Client: My target is a DUF177 domain protein from Campylobacter: MKIRFDRLSAIPINFESSIDEVKFSGNIKKFSLNLAKCDGYLTGKLDHICDSCGADIVLNLNEELNLYLSDGIYKDKDDELSNTIEFYNGQIDTDEILISELEAYKSDYFYCDKCKILKGE

My starting design is an 89-residue minibinder: QHPPGEKRKFTARMYVRIWNPDKGSYEEKELYAEIERPSPRHAVRKARAMFARALVRLREEHPNIVYAELSVYSEDPEDARRAKELLSQ

The predicted pose of the binder on its target:
């Protein structure tokens, strides 16, 4: 879903994006001159591989997402670590956000039930 | 001590060391965020994503970054222990 930044207001608008069995849904509102605020959820099922033994596993997603969306380059404040994604050409693409969040999610370690037992989990 | 699904508080800290060739010395930056998530694993996952994105932005501004580190803290001792364990994986 493509959303023009210059059409955003303080009133949140709803969005929904999906890829395969994964859904990204929530709302976006204008936050400041160069920022929008996105609040939503990443839900569904994602095929993955056990990071210990390589067995096929299915991840059940239920992740809350709270993001700032920056119109161009975002300069971090001196002492604040922000969860910010940059967009360009005045256009927010919620499909690109979904893809970015899935890649971040996949960067963690996941184990099949057998390997969880061997790790004492 | 925590009901399932109850959001718990964590603090993410990003530490960065930058070489300043004009001064011939290192400069340090510390960035902090509060994270509310239902488990240490959820909090660490969010913190790792924030860290990776911030590091890309900071390298654009400061091409002489020589070291970067993520830490995740909690006032709950068990959450703090588990977050530290997860970051070491």
């Amino acid at each position: 879903m493509k959303i023009r930044f210059d059409r955003l207001s303080a009133i949140p608008i709803n969005f929904e994006s999906s890829i395969d069995e994964v859904k990204f849904s929530g709302n976006i509102k204008k936050f400041s001159l160069n920022l929008a605020k996105c609040d939503g959820y990443l839900t569904g099922k994602l095929d993955h591989i056990c990071d210990s033994c390589g067995a096929d596993i299915v991840l059940n997603l239920n992740e809350e997402l709270n993001l700032y969306l920056s119109d161009g380059i975002y300069k971090d404040k001196d002492d604040e670590l922000s969860n910010t994604i940059e967009f360009y050409n005045g256009q927010i693409d919620t499909d690109e956000i979904l893809i970015s969040e899935l890649e971040a999610y996949k960067s963690d370690y996941f184990y099949c039930d057998k390997c969880k037992i061997l790790k004492g989990e | 001590q925590h009901p399932p699904g109850e959001k718990r508080k964590f603090t993410a800290r990003m530490y960065v060391r930058i070489w300043n060739p004009d001064k011939g010395s290192y400069e340090e930056k510390e960035l902090y965020a509060e994270i509310e998530r239902p488990s240490p694993r959820h909090a660490v996952r969010k913190a790792r994503a924030m860290f990776a994105r911030a590091l890309v932005r900071l390298r654009e501004e400061h091409p002489n970054i020589v070291y970067a580190e993520l830490s995740v803290y909690s006032e709950d001792p068990e959450d703090a222990r588990r977050a530290k364990e997860l970051l070491s994986q």

How does it sit?

Consultant: The structures, and every verdict on whether a mutation helps, harms or leaves binding alone, are computed rather than measured. The binder's second strand runs beside an acidic target loop, with Tyr32 making backbone hydrogen bonds to the target's Asp79 and Leu81. Binder residues Met14, Leu31, Ala33 and Met50 gather around that leucine. The binder's first helix presents a row of arginines to target carboxylates, including Glu63, Asp76, Glu101 and Asp108. This design is our initial baseline.

Client: What does L58Y do in the binder's first helix?

Consultant: It is predicted to weaken binding. Leu58 only grazes the target's Asp76, and the variant has no reliable bound arrangement. The larger ring may be hard to accommodate, but so faint a contact explains little.

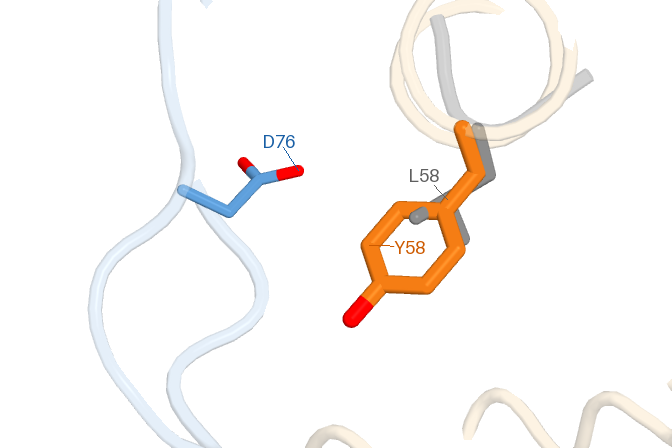
L58Y near target Asp76, with the old side chain gray, the new one orange and target residues blue. Here and below, any dashes link polar atoms that lie close in one sampled model; the text goes by what most predictions agree on, which may be fewer bonds.

Client: And L31R, on the second strand?

Consultant: Predicted affinity falls. The binder's Leu31 rests against Asp76, Glu80 and Leu81 in the target loop. Arginine would seem to suit those acids, yet the variant cannot be placed with confidence, suggesting that leucine's nonpolar fit matters more than charge.

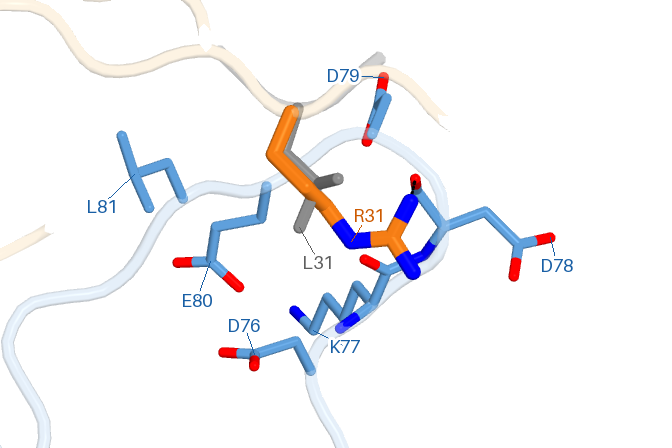
L31R beside the target loop from Asp76 to Leu81.

Client: What about keeping it nonpolar with L31V?

Consultant: That is a large predicted loss, with no dependable pose. Valine is shorter and branches closer to the backbone, so it probably cannot fill the space that leucine occupies against the target loop.

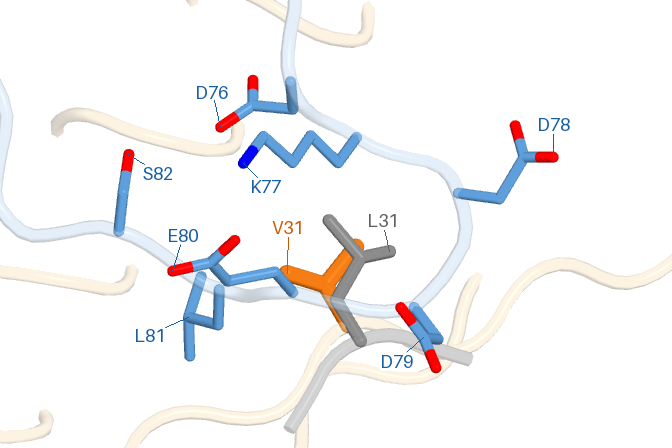
L31V overlaid on the baseline pose, with target residues Asp76 to Ser82.

Client: How does R48M fare in the first helix?

Consultant: The variant is far less likely to bind, by the model. The binder's Arg48 forms a salt bridge with target Asp108. Methionine keeps much of the length but none of the charge, which may be why the binder's placement becomes uncertain.

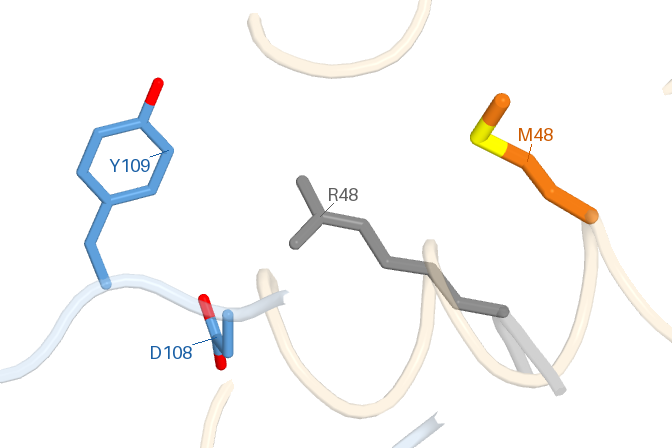
R48M with target Asp108 and Tyr109.

Client: And R45S, a turn away?

Consultant: Predicted affinity falls sharply. The binder's Arg45 bridges target Glu63 and Asp108 while lying against Tyr105 and Phe110. Serine offers neither the charge nor the reach for that job, and no convincing complex emerges.

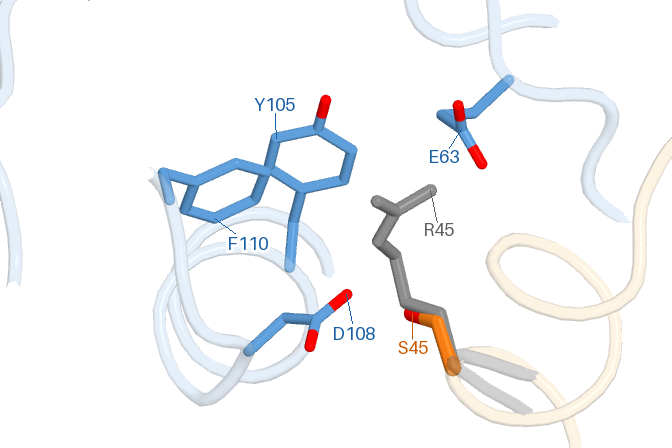
R45S overlaid on the baseline pose, with target Glu63, Tyr105, Asp108 and Phe110.

Client: What happens with H42Q in the same helix?

Consultant: It gives a predicted gain and becomes the baseline. The binder's His42 hydrogen-bonds to target Glu63, whereas glutamine only brushes it in this variant. A flexible amide may fit more comfortably than a ring, but the contacts do not explain the improvement.

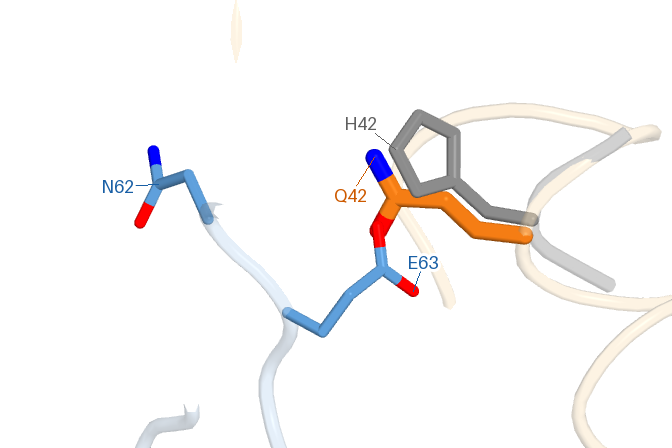
H42Q with target Asn62 and Glu63.

Client: With that carried forward, what does L31Q do?

Consultant: It is predicted to weaken binding greatly. Leucine's packing against target Asp76, Glu80 and Leu81 gives way to an uncertain pose. A polar amide is presumably a poor substitute in the nonpolar cluster around the target's leucine.

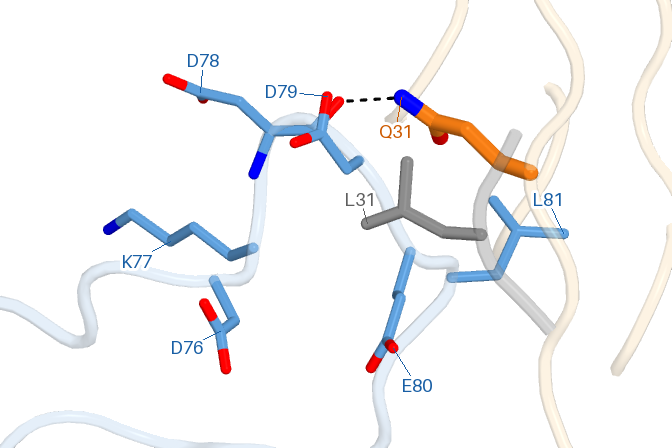
L31Q beside target residues Asp76 to Leu81.

Client: How does R45S behave on this baseline?

Consultant: Again it is a large predicted loss, with no trustworthy placement. In the baseline, the binder's Arg45 still pairs with target Glu63 and Asp108, and it leans on Glu63 and Tyr105. Having glutamine nearby evidently does not make it dispensable.

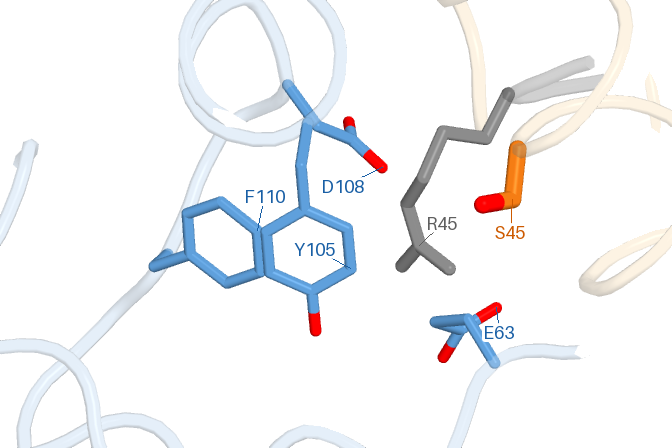
R45S among target Glu63, Tyr105, Asp108 and Phe110.

Client: What about M50Y, further along that helix?

Consultant: By the model, it is much less likely to bind. The binder's Met50 nestles against target Leu81, Ser82 and Asn83, while the tyrosine variant finds no clear seat. Methionine can bend to follow a surface where a rigid, bulky ring may crowd it.

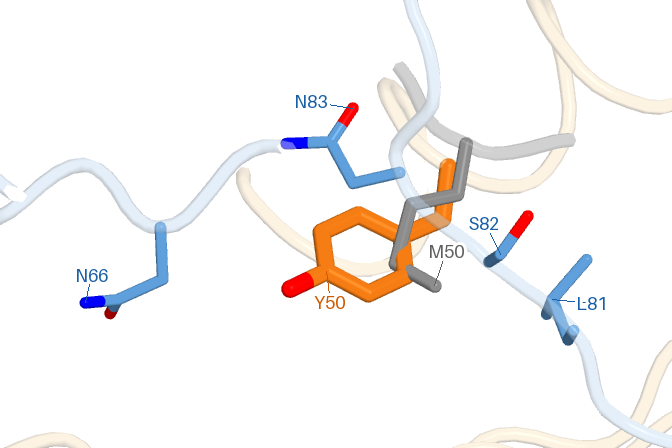
M50Y with target Asn66, Leu81, Ser82 and Asn83.

Client: And M14L, on the binder's first strand?

Consultant: Predicted affinity falls steeply. Both side chains touch the target's Leu81, so the contacts alone give no reason. Leucine's branching might disturb the surrounding cluster. Even a swap between similar hydrophobic residues can be costly.

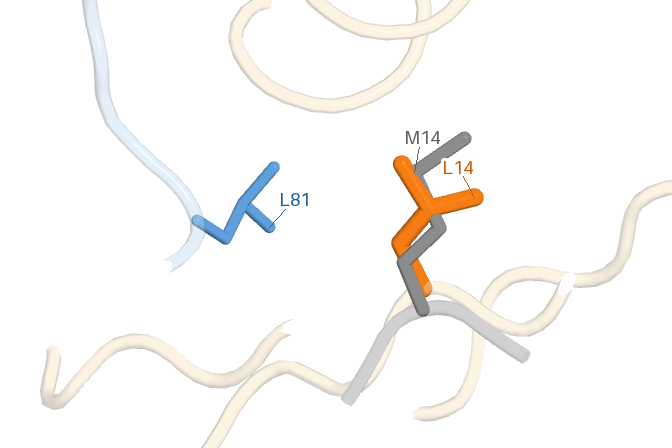
M14L next to target Leu81.

Client: What does R37Q do on the second strand?

Consultant: Predicted binding is about unchanged, so the baseline stays. The binder's Arg37 lies against target Glu64 and hydrogen-bonds to its backbone and to Asn66, while glutamine makes no lasting contact. Elsewhere, binder Arg82 gains a salt bridge to target Glu121, binder Arg45 loses its packing against target Glu63, and binder Arg53 loses its hydrogen bond to target Asn83. The arginine at 37 seems to bring little net benefit.

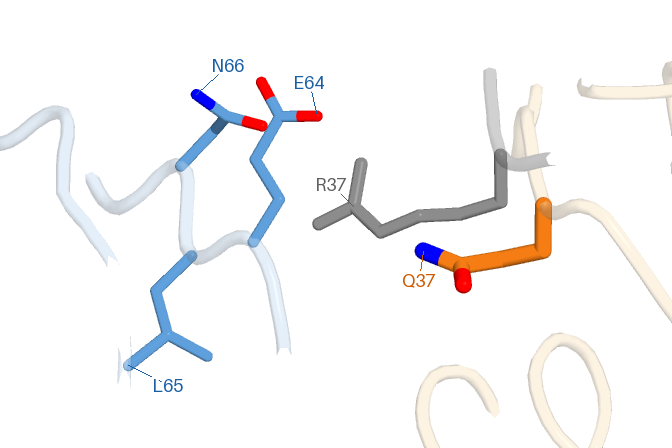
R37Q with target Glu64, Leu65 and Asn66.

Client: And K29G, earlier in that strand?

Consultant: That brings a large predicted loss and leaves the pose unresolved. Glycine removes the salt bridge from binder Lys29 to target Asp78. It may also loosen the strand that pairs with the target loop, and this variant cannot separate the two effects.

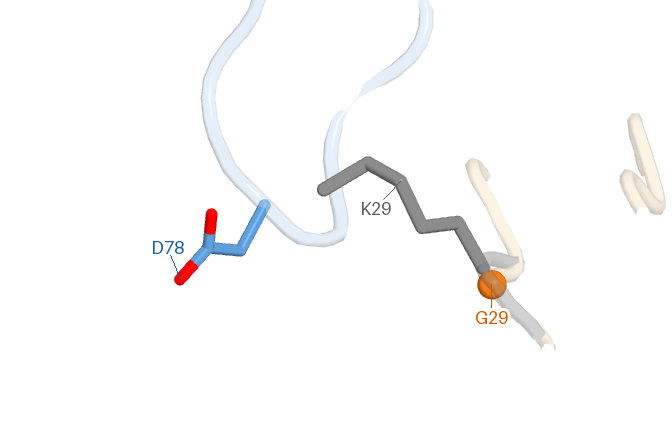
K29G overlaid on the baseline pose, with target Asp78.

Client: How does R45V compare with the baseline?

Consultant: It is far less likely to bind, by the model, and has no well-defined position on the target. Valine offers nonpolar surface but cannot replace the salt bridges to target Glu63 and Asp108. Together with serine, it points to a need for length and positive charge.

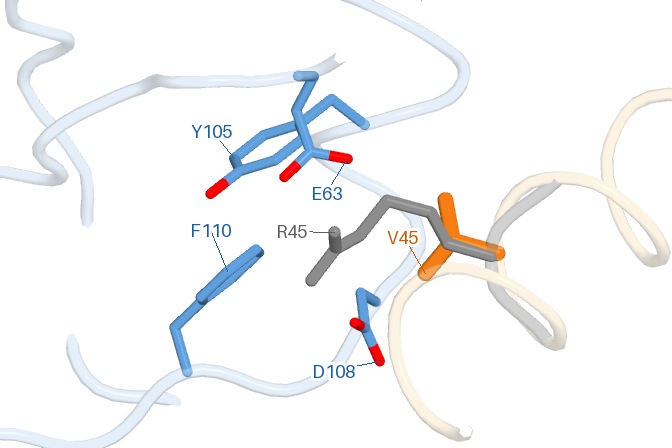
R45V overlaid on the baseline pose, with target Glu63, Tyr105, Asp108 and Phe110.

Client: What about R57V, toward the other end of the first helix?

Consultant: Binding is predicted to weaken severely. The binder's Arg57 lies against target Tyr74, pairs with Asp76 and hydrogen-bonds to the backbone of Thr84. The variant has no credible docked arrangement, probably because a short hydrocarbon cannot supply those polar links.

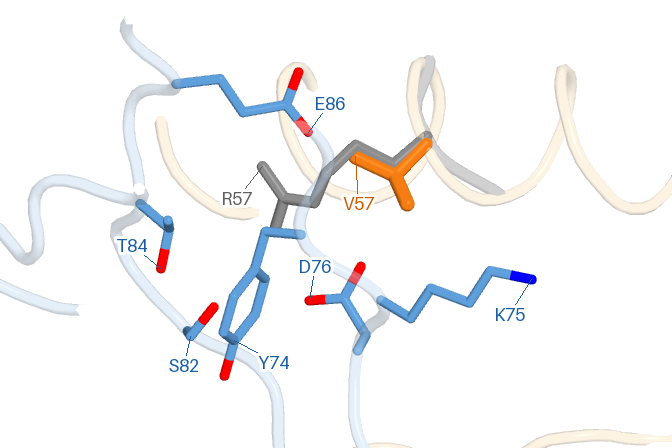
R57V overlaid on the baseline pose, with target residues including Tyr74, Asp76, Thr84 and Glu86.

Client: Back on the second strand, what does R37I do?

Consultant: Predicted affinity rises, and the mutation joins H42Q in the baseline. Isoleucine gives up arginine's contacts with target Glu64 and Asn66 and forms no persistent ones of its own. Binder Arg45 also stops packing against target Glu63, and binder Arg53 loses its bond to target Asn83. Glutamine shares those losses without improving matters, so the benefit may lie within the binder, since beta-branched isoleucine favors strands.

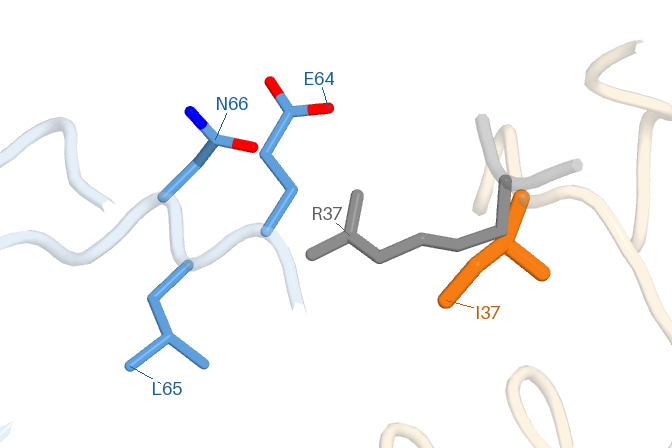
R37I with target Glu64, Leu65 and Asn66.

Client: And L31R on this new baseline?

Consultant: It remains a predicted loss. This time the arginine has a definite place, hydrogen-bonding to the backbone of target Lys77 and Asp78 and lying along Asp78 through Leu81, though without a salt bridge. Its long chain may partly replace leucine's packing, which would fit its milder penalty compared with valine or glutamine.

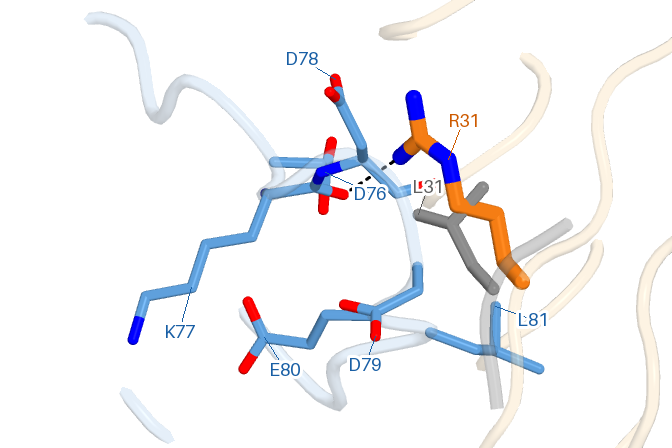
L31R with the target loop from Asp76 to Leu81.

Client: What does reversing a charge with E60R do in the first helix?

Consultant: It is predicted to strengthen binding, and it is kept. The binder's Glu60 sits close to another negative charge, target Glu86. Arginine forms a salt bridge with that residue and rests against target Ile73, so the gain plausibly comes from turning repulsion into attraction and adding some packing.

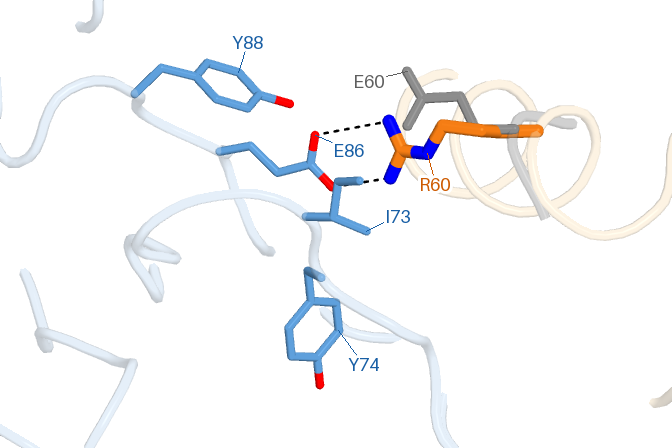
E60R with target Ile73, Tyr74, Glu86 and Tyr88.

Client: Which design comes out best overall?

Consultant: The one carrying H42Q, R37I and E60R. By the model, it is far more likely to bind than the start, and its interface is predicted with confidence. Its sequence is: QHPPGEKRKFTARMYVRIWNPDKGSYEEKELYAEIEIPSPRQAVRKARAMFARALVRLRREHPNIVYAELSVYSEDPEDARRAKELLSQ

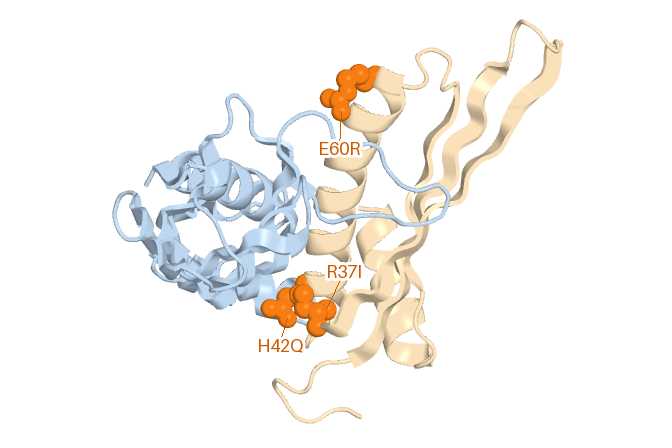
The whole final complex, with the target pale blue, the binder pale orange and the H42Q, R37I and E60R side chains as orange spheres.

Client: So what does this target want from a binder?

Consultant: The predictions favor long, positive side chains facing its acids. Binder Arg45 reaches target Glu63 and Asp108, and in the same binder-to-target order, Arg57 pairs with Asp76, Lys29 with Asp78 and Arg60 with Glu86. The binder's Arg48 also looks worth keeping, although its salt bridge is absent from the final complex. Its Lys7, Arg41, Arg53 and Arg82 form salt bridges too, but no variant tests them.

They also favor a closely fitted nonpolar cluster around the target's Leu81, with methionine at binder positions 14 and 50 and leucine at 31, beside the backbone pairing of binder Tyr32. Glutamine is preferred at binder position 42, where it hydrogen-bonds to target Glu63 in the final complex, and isoleucine at 37, even without a steady contact.

They argue against shortening or neutralizing the charged anchors, placing an acid beside target Glu86, putting tyrosine at binder position 58, and changing the size, shape or polarity of the side chains around target Leu81.